# Tuning a nanobody against a DUF6854 protein

The target is a DUF6854 domain-containing protein from Reyranella.

Target sequence: MTVTVVTRWTTPDAAASTAIAKRSKALWMKNGALDVRLNQIFTGPDTGNWLFIVVFADMAAYAKSFSTVSGSPDLQALLAENAKVGAVMHERMLLVGADI

Starting nanobody, numbered sequentially along the chain: DVQLVESGGGVVQPGGSLRLSCVASGYSLSNYLVGWYRQAPGKEREKVAHILFSVAIDYADSAKGRFTISRDESKNTVYLQMNSLRPEDTAAYYCRAASPDTFAIYWGQGTLVTVSS

Computed backbone of the complex, before any changes:
Amino acid sequence: MTVTVVTRWTTPDAAASTAIAKRSKALWMKNGALDVRLNQIFTGPDTGNWLFIVVFADMAAYAKSFSTVSGSPDLQALLAENAKVGAVMHERMLLVGADI
Amino acid sequence: DVQLVESGGGVVQPGGSLRLSCVASGYSLSNYLVGWYRQAPGKEREKVAHILFSVAIDYADSAKGRFTISRDESKNTVYLQMNSLRPEDTAAYYCRAASPDTFAIYWGQGTLVTVSS
């Protein structure tokens, strides 16, 4: 079953945050992600917020990726850039795919 | 602010066993990437194993087949079961937890394991 990580963000600077997200995508794709997407919420109570979405093949793939990335200088640099831009993470969800 | 508490270290004969425990005071470790590291005198700290939820990963070659990292969710505790201990396993053993939300790294103060031939 796939494992998907979804983080919800606000940002005062969409262009800067999109550039950071592109680099973050490269980091996760290099470290076991099957896919990475950036979506803006178009309707609902959180309209205008951003979702950064990372897909892994299974829980083991996610665990291995997180283990590698969580200690890396590349991740620390991206977190620092997000903070400098004023981007804020409001929610993080780990989703496990259902068989349908 | 997460404070990790290790226990279970001690002095043991070669071939013996020890079980180390790691718990966060007042915090759930359920979704943290938790691991055991060790540092022998005069050496760099090295990874022994990691666990996320119930998935054990990243066993060092020196630990494979002898050590098992596991978790008891009901006790909010991560264990390192160390079997067939050797003098070269003598080290300070540290628990490390990585937050999934902030990626902040927390370390315990360590527990000493001495394998005396």
């Amino acid at each position: 079953m796939t494992v998907t990580v979804v983080t919800r963000w606000t940002t005062p600077d969409a262009a800067a945050s999109t550039a950071i997200a592109k680099r973050s995508k490269a980091l996760w794709m290099k470290n076991g992600a099957l896919d990475v997407r950036l979506n803006q919420i178009f309707t609902g109570p959180d309209t205008g917020n951003w979702l950064f979405i990372v897909v892994f093949a299974d829980m083991a793939a996610y665990a291995k990726s997180f283990s590698t990335v969580s200690g890396s200088p590349d991740l620390q640099a991206l977190l620092a850039e997000n903070a400098k831009v004023g981007a804020v993470m409001h929610e993080r969800m780990l989703l496990v795919g259902a068989d349908i | 602010d997460v404070q990790l508490v290790e226990s279970g270290g001690g002095v043991v004969q070669p071939g013996g066993s020890l079980r180390l425990s790691c718990v966060a005071s007042g915090y759930s470790l359920s979704n943290y990437l938790v691991g055991w590291y060790r540092q022998a005198p005069g050496k760099e700290r090295e990874k022994v194993a990691h666990i996320l939820f119930s998935v054990a990963i990243d066993y060092a070659d020196s630990a494979k087949g002898r050590f098992t990292i596991s978790r008891d969710e009901s006790k909010n505790t991560v264990y390192l079961q160390m079997n067939s201990l050797r003098p070269e396993d003598t080290a300070a053993y540290y628990c490390r937890a990585a937050s999934p939300d902030t990626f902040a790294i927390y370390w315990g103060q360590g527990t000493l394991v001495t394998v005396s031939s």

All structures and binding outcomes here come from computation, with no experimental measurements behind them.

## CDR1 and CDR2 along the target's helix

The first mutant is L33V+I57Y. In the starting nanobody, Leu33 of CDR1 rests against the target's Phe66 and Ser67, while Ile57 of CDR2 sits on Ala63 in the same helix.

The pair scores far below the starting design, which remains the parent, the design each new swap is made on. The mutant has no reliable placement on the target, so there are no contacts to read. Valine may be too short to reach the helix, or tyrosine too bulky to fit against it.

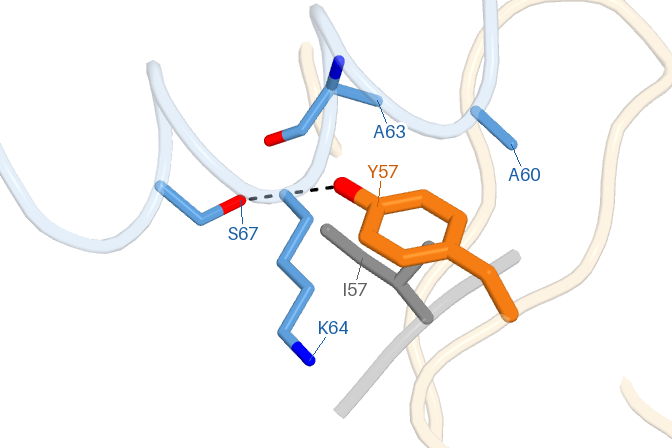
The I57Y swap near the target's Ala60, Ala63, Lys64 and Ser67, with the old side chain gray, the new one orange and target residues blue. Throughout, dashed lines are the polar contacts of just the one model drawn; the discussion ignores those that don't recur across predictions.

## CDR3 around Phe66

A98M+S99L enlarges two small CDR3 residues. Ala98 only grazes the target's Phe66 and Ser70, and Ser99 only grazes Phe66.

The modelled interaction gets much weaker, and the parent stays. Again the complex cannot be modelled with confidence. A light contact does not always mean spare room, and one or both larger side chains may crowd the loop.

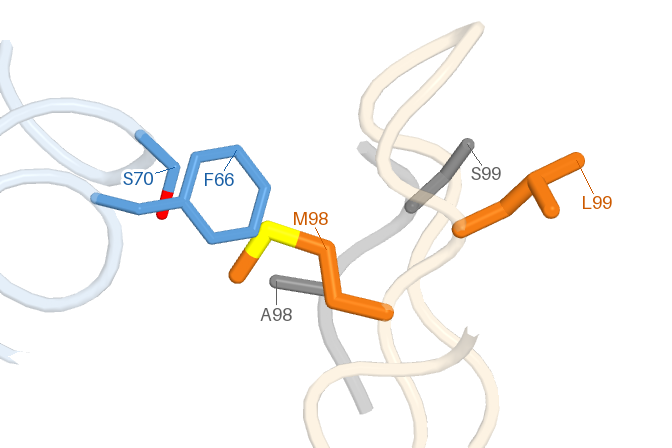
The A98M+S99L swaps beside the target's Phe66 and Ser70.

One step along the loop comes P100L. The nanobody's Pro100 lies against the target's Phe66, and its backbone makes a hydrogen bond to Arg92, on a target strand.

This mutant comes out ahead in the prediction and becomes the parent. Leu100 keeps both interactions and also reaches the target's Tyr62. The likely gain is from a longer nonpolar side chain covering more aromatic surface without disturbing the backbone bond.

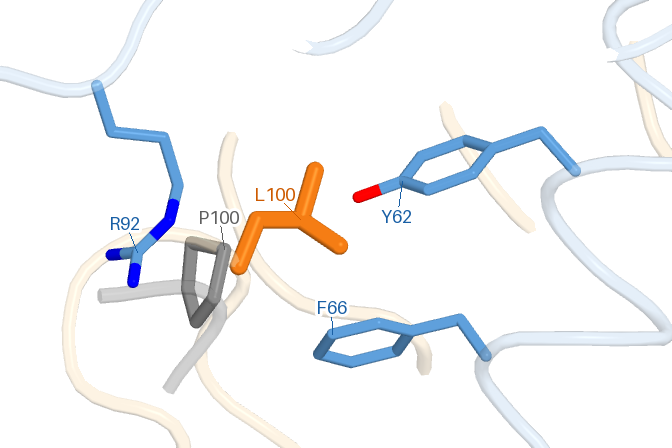
The P100L swap with the target's Tyr62, Phe66 and Arg92.

L33Y+L100F puts rings in place of two leucines. In the new parent, Leu33 touches the target's Ala63, Phe66 and Ser67, and Leu100 has its contacts with Tyr62, Phe66 and Arg92.

By the score, the mutant is far inferior, and both leucines stay. No dependable bound structure emerges. Aromatic rings often pair well, but they are wider and more rigid than leucine, and at least one of these may not fit around Phe66.

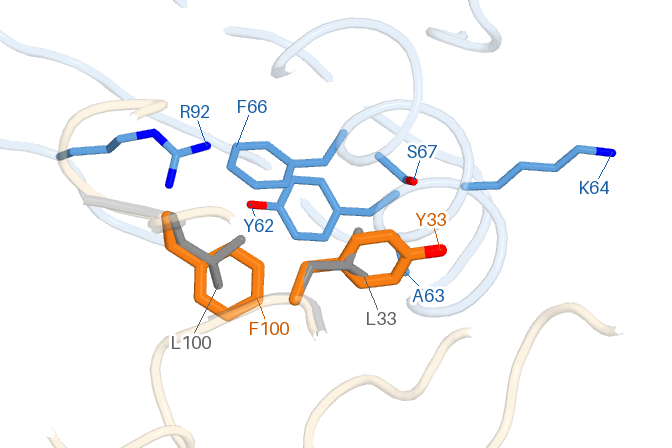
The L33Y+L100F swaps among the target's Tyr62, Ala63, Lys64, Phe66, Ser67 and Arg92.

## CDR2 at Met59 and Leu94

Next is F53Y+D101S. Phe53 of CDR2 covers a nonpolar patch formed by the target's Met59 and Leu94. Asp101 of CDR3 just brushes the target's Met89 and Arg92.

The prediction hardly moves, and neither swap is kept. Tyr53 covers the same patch, Ser101 is as peripheral as the aspartate was, and the nanobody's Leu52 picks up Met59. Unless the two effects cancel, the patch seems to tolerate a hydroxyl, and the charge at 101 adds little despite the nearby arginine.

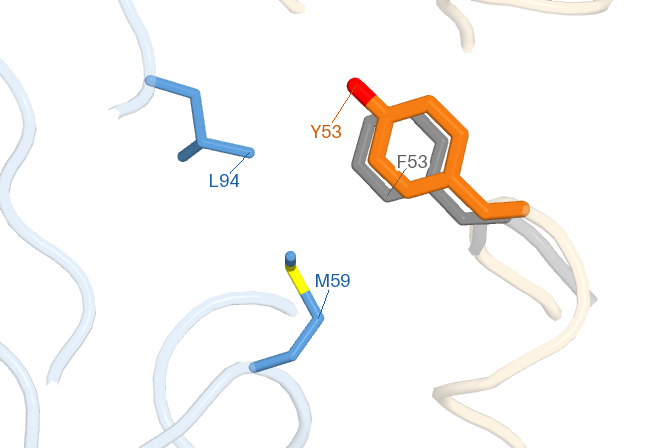
The F53Y swap against the target's Met59 and Leu94.

F53W changes only the ring that sits on the target's Met59 and Leu94.

It scores about level with the parent, so Phe53 stays. Tryptophan touches the same residues. Phenylalanine probably already covers the useful surface, leaving the larger ring with room but little to gain.

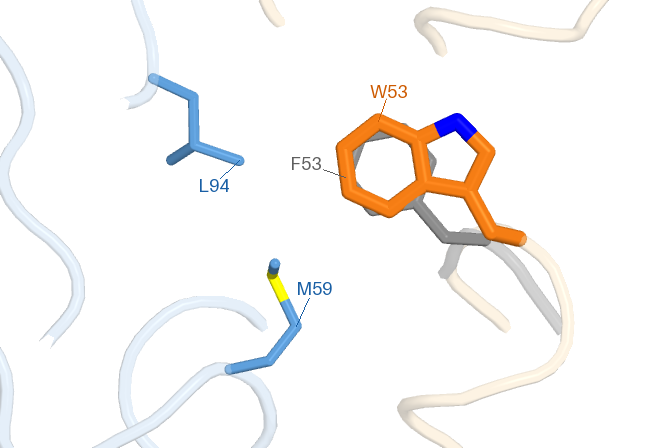
The F53W swap against the target's Met59 and Leu94.

F53M+R96H replaces that ring with a flexible chain and also alters the base of CDR3. There, the parent's Arg96 hydrogen-bonds to both the side chain and the backbone of the target's Ser70, in the loop after the helix.

This mutant is expected to be a much weaker binder and is dropped. Its position on the target is too uncertain to interpret. Histidine lacks arginine's reach and may miss Ser70, while methionine lacks a ring's flat face. Either could account for the result.

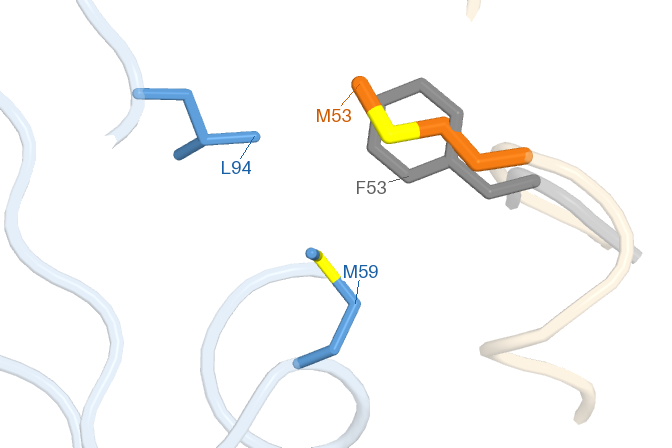
The F53M swap near the target's Met59 and Leu94.

## CDR3 by the Ser70 loop

A98L is a single swap at the nanobody's Ala98, which in the current parent nestles against the target's Phe66.

It falls far behind in the prediction, and alanine stays. Leu98 touches Ser70 as well as Phe66, so the extra contact does not explain the loss. A plausible reading is that the space is tight and leucine fits only by straining its surroundings.

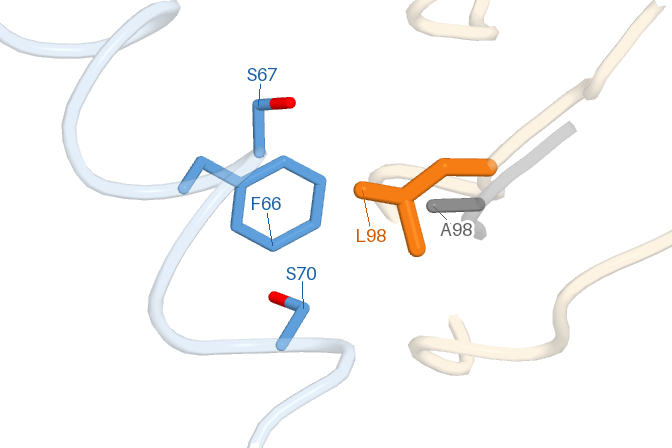
The A98L swap beside the target's Phe66, Ser67 and Ser70.

I105K puts a charge toward the end of CDR3, where Ile105 lies against the target's Ser70 and Gly71.

The modelled interaction weakens sharply, leaving the parent unchanged. Lys105 makes only glancing contact with those residues. A compact nonpolar side chain can settle against this small loop, whereas lysine probably favors water and gives up the packing.

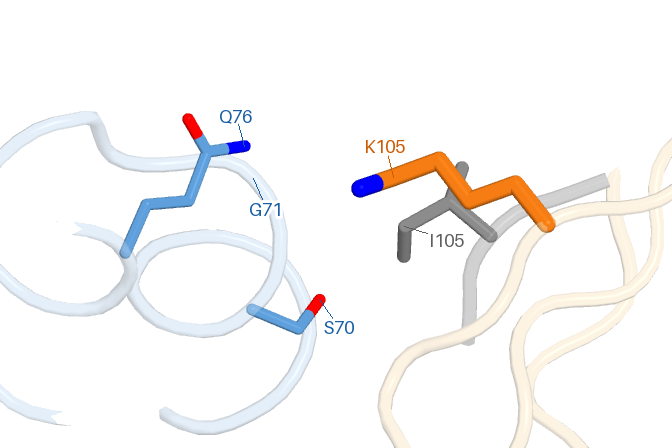
The I105K swap near the target's Ser70, Gly71 and Gln76.

## CDR3 between the helices and strands

F103L trims a CDR3 residue that reaches across the site. The parent's Phe103 touches the target's Phe66, Leu75, Leu79 and Arg92.

The mutant scores above the parent and takes its place. Leu103 holds on to Phe66, Leu79 and Arg92, and trades Leu75 for Met89 on the strand side. Over in CDR2, Leu52 gains contact with the target's Met59. The smaller, more adaptable side chain may suit this largely nonpolar hollow better and let the nanobody settle a little differently.

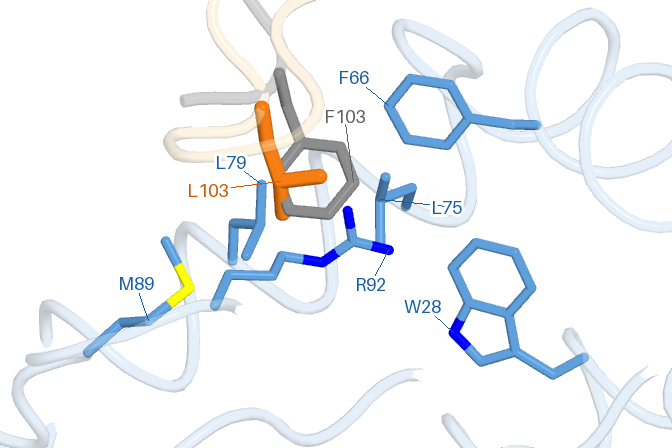
The F103L swap among the target's Trp28, Phe66, Leu75, Leu79, Met89 and Arg92.

L100I moves the branch point of a side chain without changing its size. The nanobody's Leu100 still rests on the target's Tyr62 and Phe66, with its backbone bonded to Arg92.

The two designs are essentially tied in the prediction, and leucine is retained. Ile100 makes the same contacts, which suggests that nonpolar bulk matters more here than exact shape.

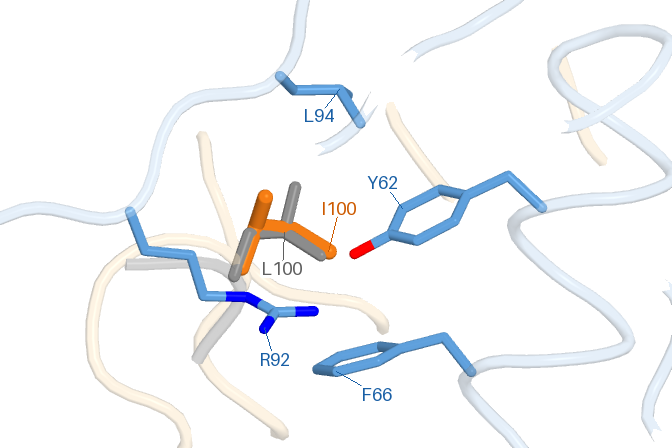
The L100I swap with the target's Tyr62, Phe66, Arg92 and Leu94.

## The edges of the interface

V55T+I105V makes two conservative changes. Val55 of CDR2 now only skims the target's Met59, while Ile105 of CDR3 lies on Ser70 and Gly71.

The pair is superior by the score, and both swaps go into the parent. Thr55 has no lasting contact with the target, Val105 keeps only Ser70, and the nanobody's Leu33 loses Ala63. These contacts do not explain the gain. Threonine may suit an exposed position, or valine may ease the fit at the loop, but neither can be credited alone.

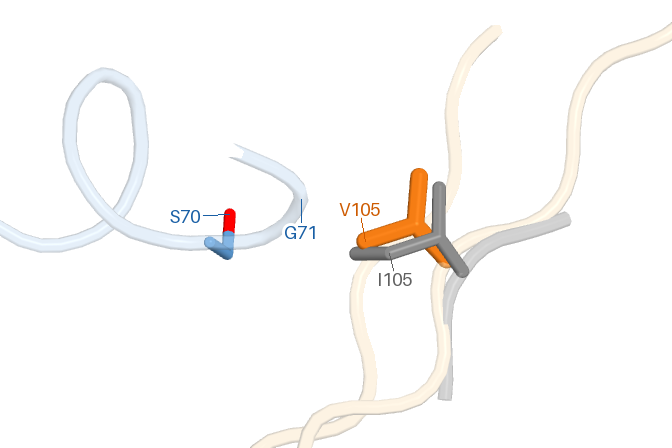
The I105V swap beside the target's Ser70 and Gly71.

## Position 98 and the serine hydrogen bonds

A98I places a side chain that branches close to the backbone where the nanobody's Ala98 meets the target's Phe66.

The mutant is expected to be a weaker binder, so it is set aside. Ile98 adds contact with Ser70, and the nanobody's other contacts rearrange. Arg96 loses its bond to the Ser70 backbone and gains bonds to Ser67, while the framework residue Lys47 loses its own bond to Ser67. Leu33 regains Ala63, and Leu52 leaves Met59. The added bulk seems to nudge the nanobody out of its preferred position.

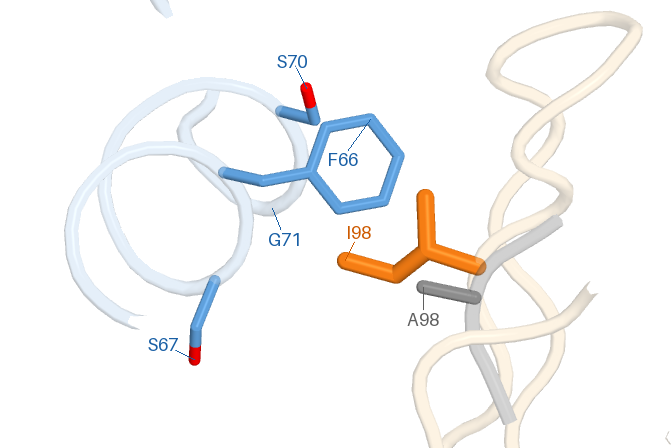
The A98I swap beside the target's Phe66, Ser67, Ser70 and Gly71.

A98W puts the largest side chain of all into that same spot against the target's Phe66.

It scores far below the parent, and Ala98 stays. Trp98 spreads over Phe66, Ser67 and Ser70, but the nanobody loses the hydrogen bonds from Lys47 to Ser67 and from Arg96 to Ser70. Together with leucine and isoleucine, this suggests that bulk at 98 acts as a wedge, making contacts of its own while spoiling the wider fit.

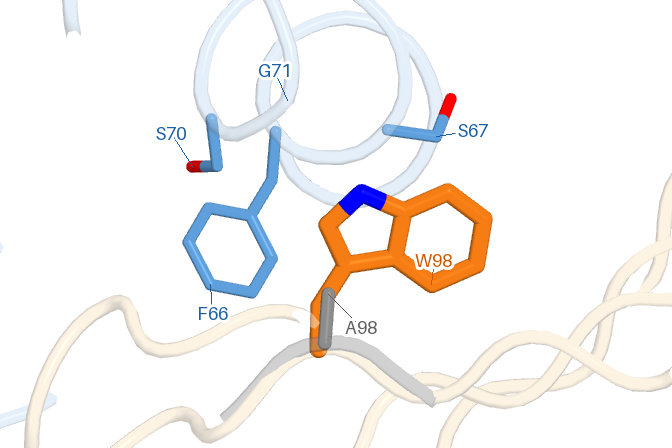
The A98W swap beside the target's Phe66, Ser67, Ser70 and Gly71.

## CDR2 and CDR3 facing the strands

F53Y+T102Y introduces two tyrosines. The nanobody's Phe53 sits on the target's Met59 and Leu94, and Thr102 lightly touches Met89.

The mutant comes out behind in the prediction and is not kept. Tyr53 holds Met59 but loses Leu94, and Tyr102 finds no stable partner on the target. F53Y was part of a neutral pair earlier, so suspicion leans toward T102Y, although the parent has since changed and neither swap is tested alone.

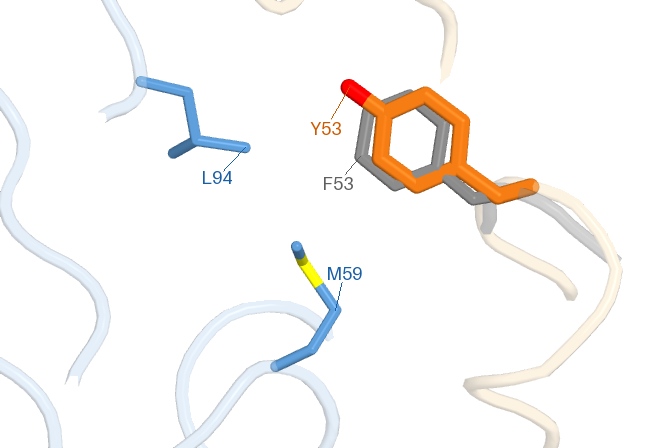
The F53Y swap near the target's Met59 and Leu94.

F53W+L100E pairs a larger ring on the Met59 and Leu94 patch with an acid in place of Leu100, the nanobody residue that meets the target's Tyr62, Phe66 and Arg92.

The modelled interaction gets weaker, and the parent stands. Trp53 keeps its patch. Glu100 retains leucine's contacts and adds a hydrogen bond to Tyr62 and a salt bridge with Arg92. Elsewhere on the nanobody, Val105 gains Gly71, but Leu52 loses Met59 and Leu103 loses Met89. Since F53W alone was neutral on an earlier parent, glutamate is the likelier cause. Its new bonds may not repay the cost of pulling a charge out of water and onto aromatic surface.

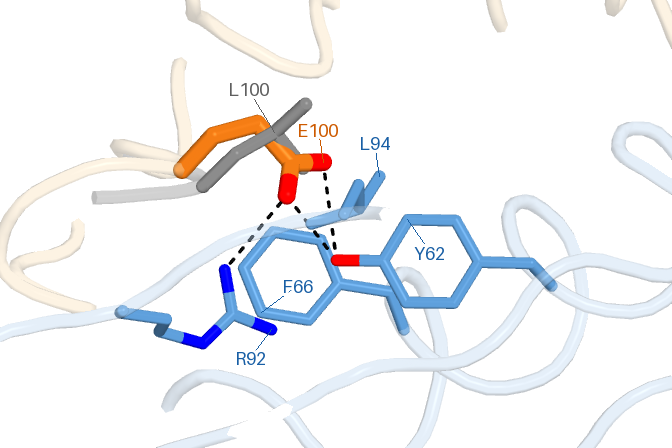
The L100E swap with the target's Tyr62, Phe66, Arg92 and Leu94.

## What this target wants

The best design carries V55T+P100L+F103L+I105V. It scores far above the starting nanobody, and its interface is predicted with confidence.

Final sequence: DVQLVESGGGVVQPGGSLRLSCVASGYSLSNYLVGWYRQAPGKEREKVAHILFSTAIDYADSAKGRFTISRDESKNTVYLQMNSLRPEDTAAYYCRAASLDTLAVYWGQGTLVTVSS

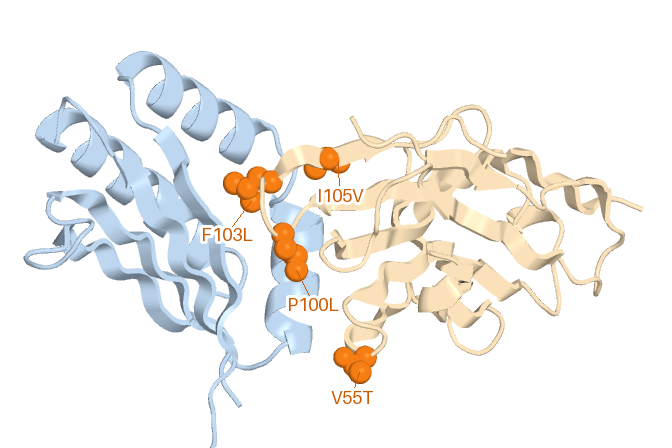
The final complex, with the target pale blue, the nanobody pale orange and the side chains that differ from the start as orange spheres.

The predictions favor a close, mostly nonpolar fit around the target's Phe66, supplied by the nanobody's Leu33, Ala98, Leu100 and Leu103. Position 100 does well with leucine or isoleucine, reaching Tyr62 while its backbone bonds to Arg92. Position 103 prefers leucine to phenylalanine in the hollow by Leu79 and Met89. Position 98 does best as alanine.

In CDR2, His50, Leu52 and Ala56 line the target's helix, and position 53 covers Met59 and Leu94. Phenylalanine serves there, and tryptophan is tolerated without benefit. On the polar side, the favored design bonds Lys47 to the target's Ser67 and Arg96 to Ser70, with a compact nonpolar residue at 105 alongside.

The predictions argue most clearly against bulk at 98 and lysine at 105. Glutamate at 100, tyrosine at 102 and replacing Leu33 or Arg96 also look risky, though each appears only in paired swaps. On this target, an added contact or salt bridge does not by itself bring stronger predicted binding, and the side chain that makes it has to suit the surrounding fit.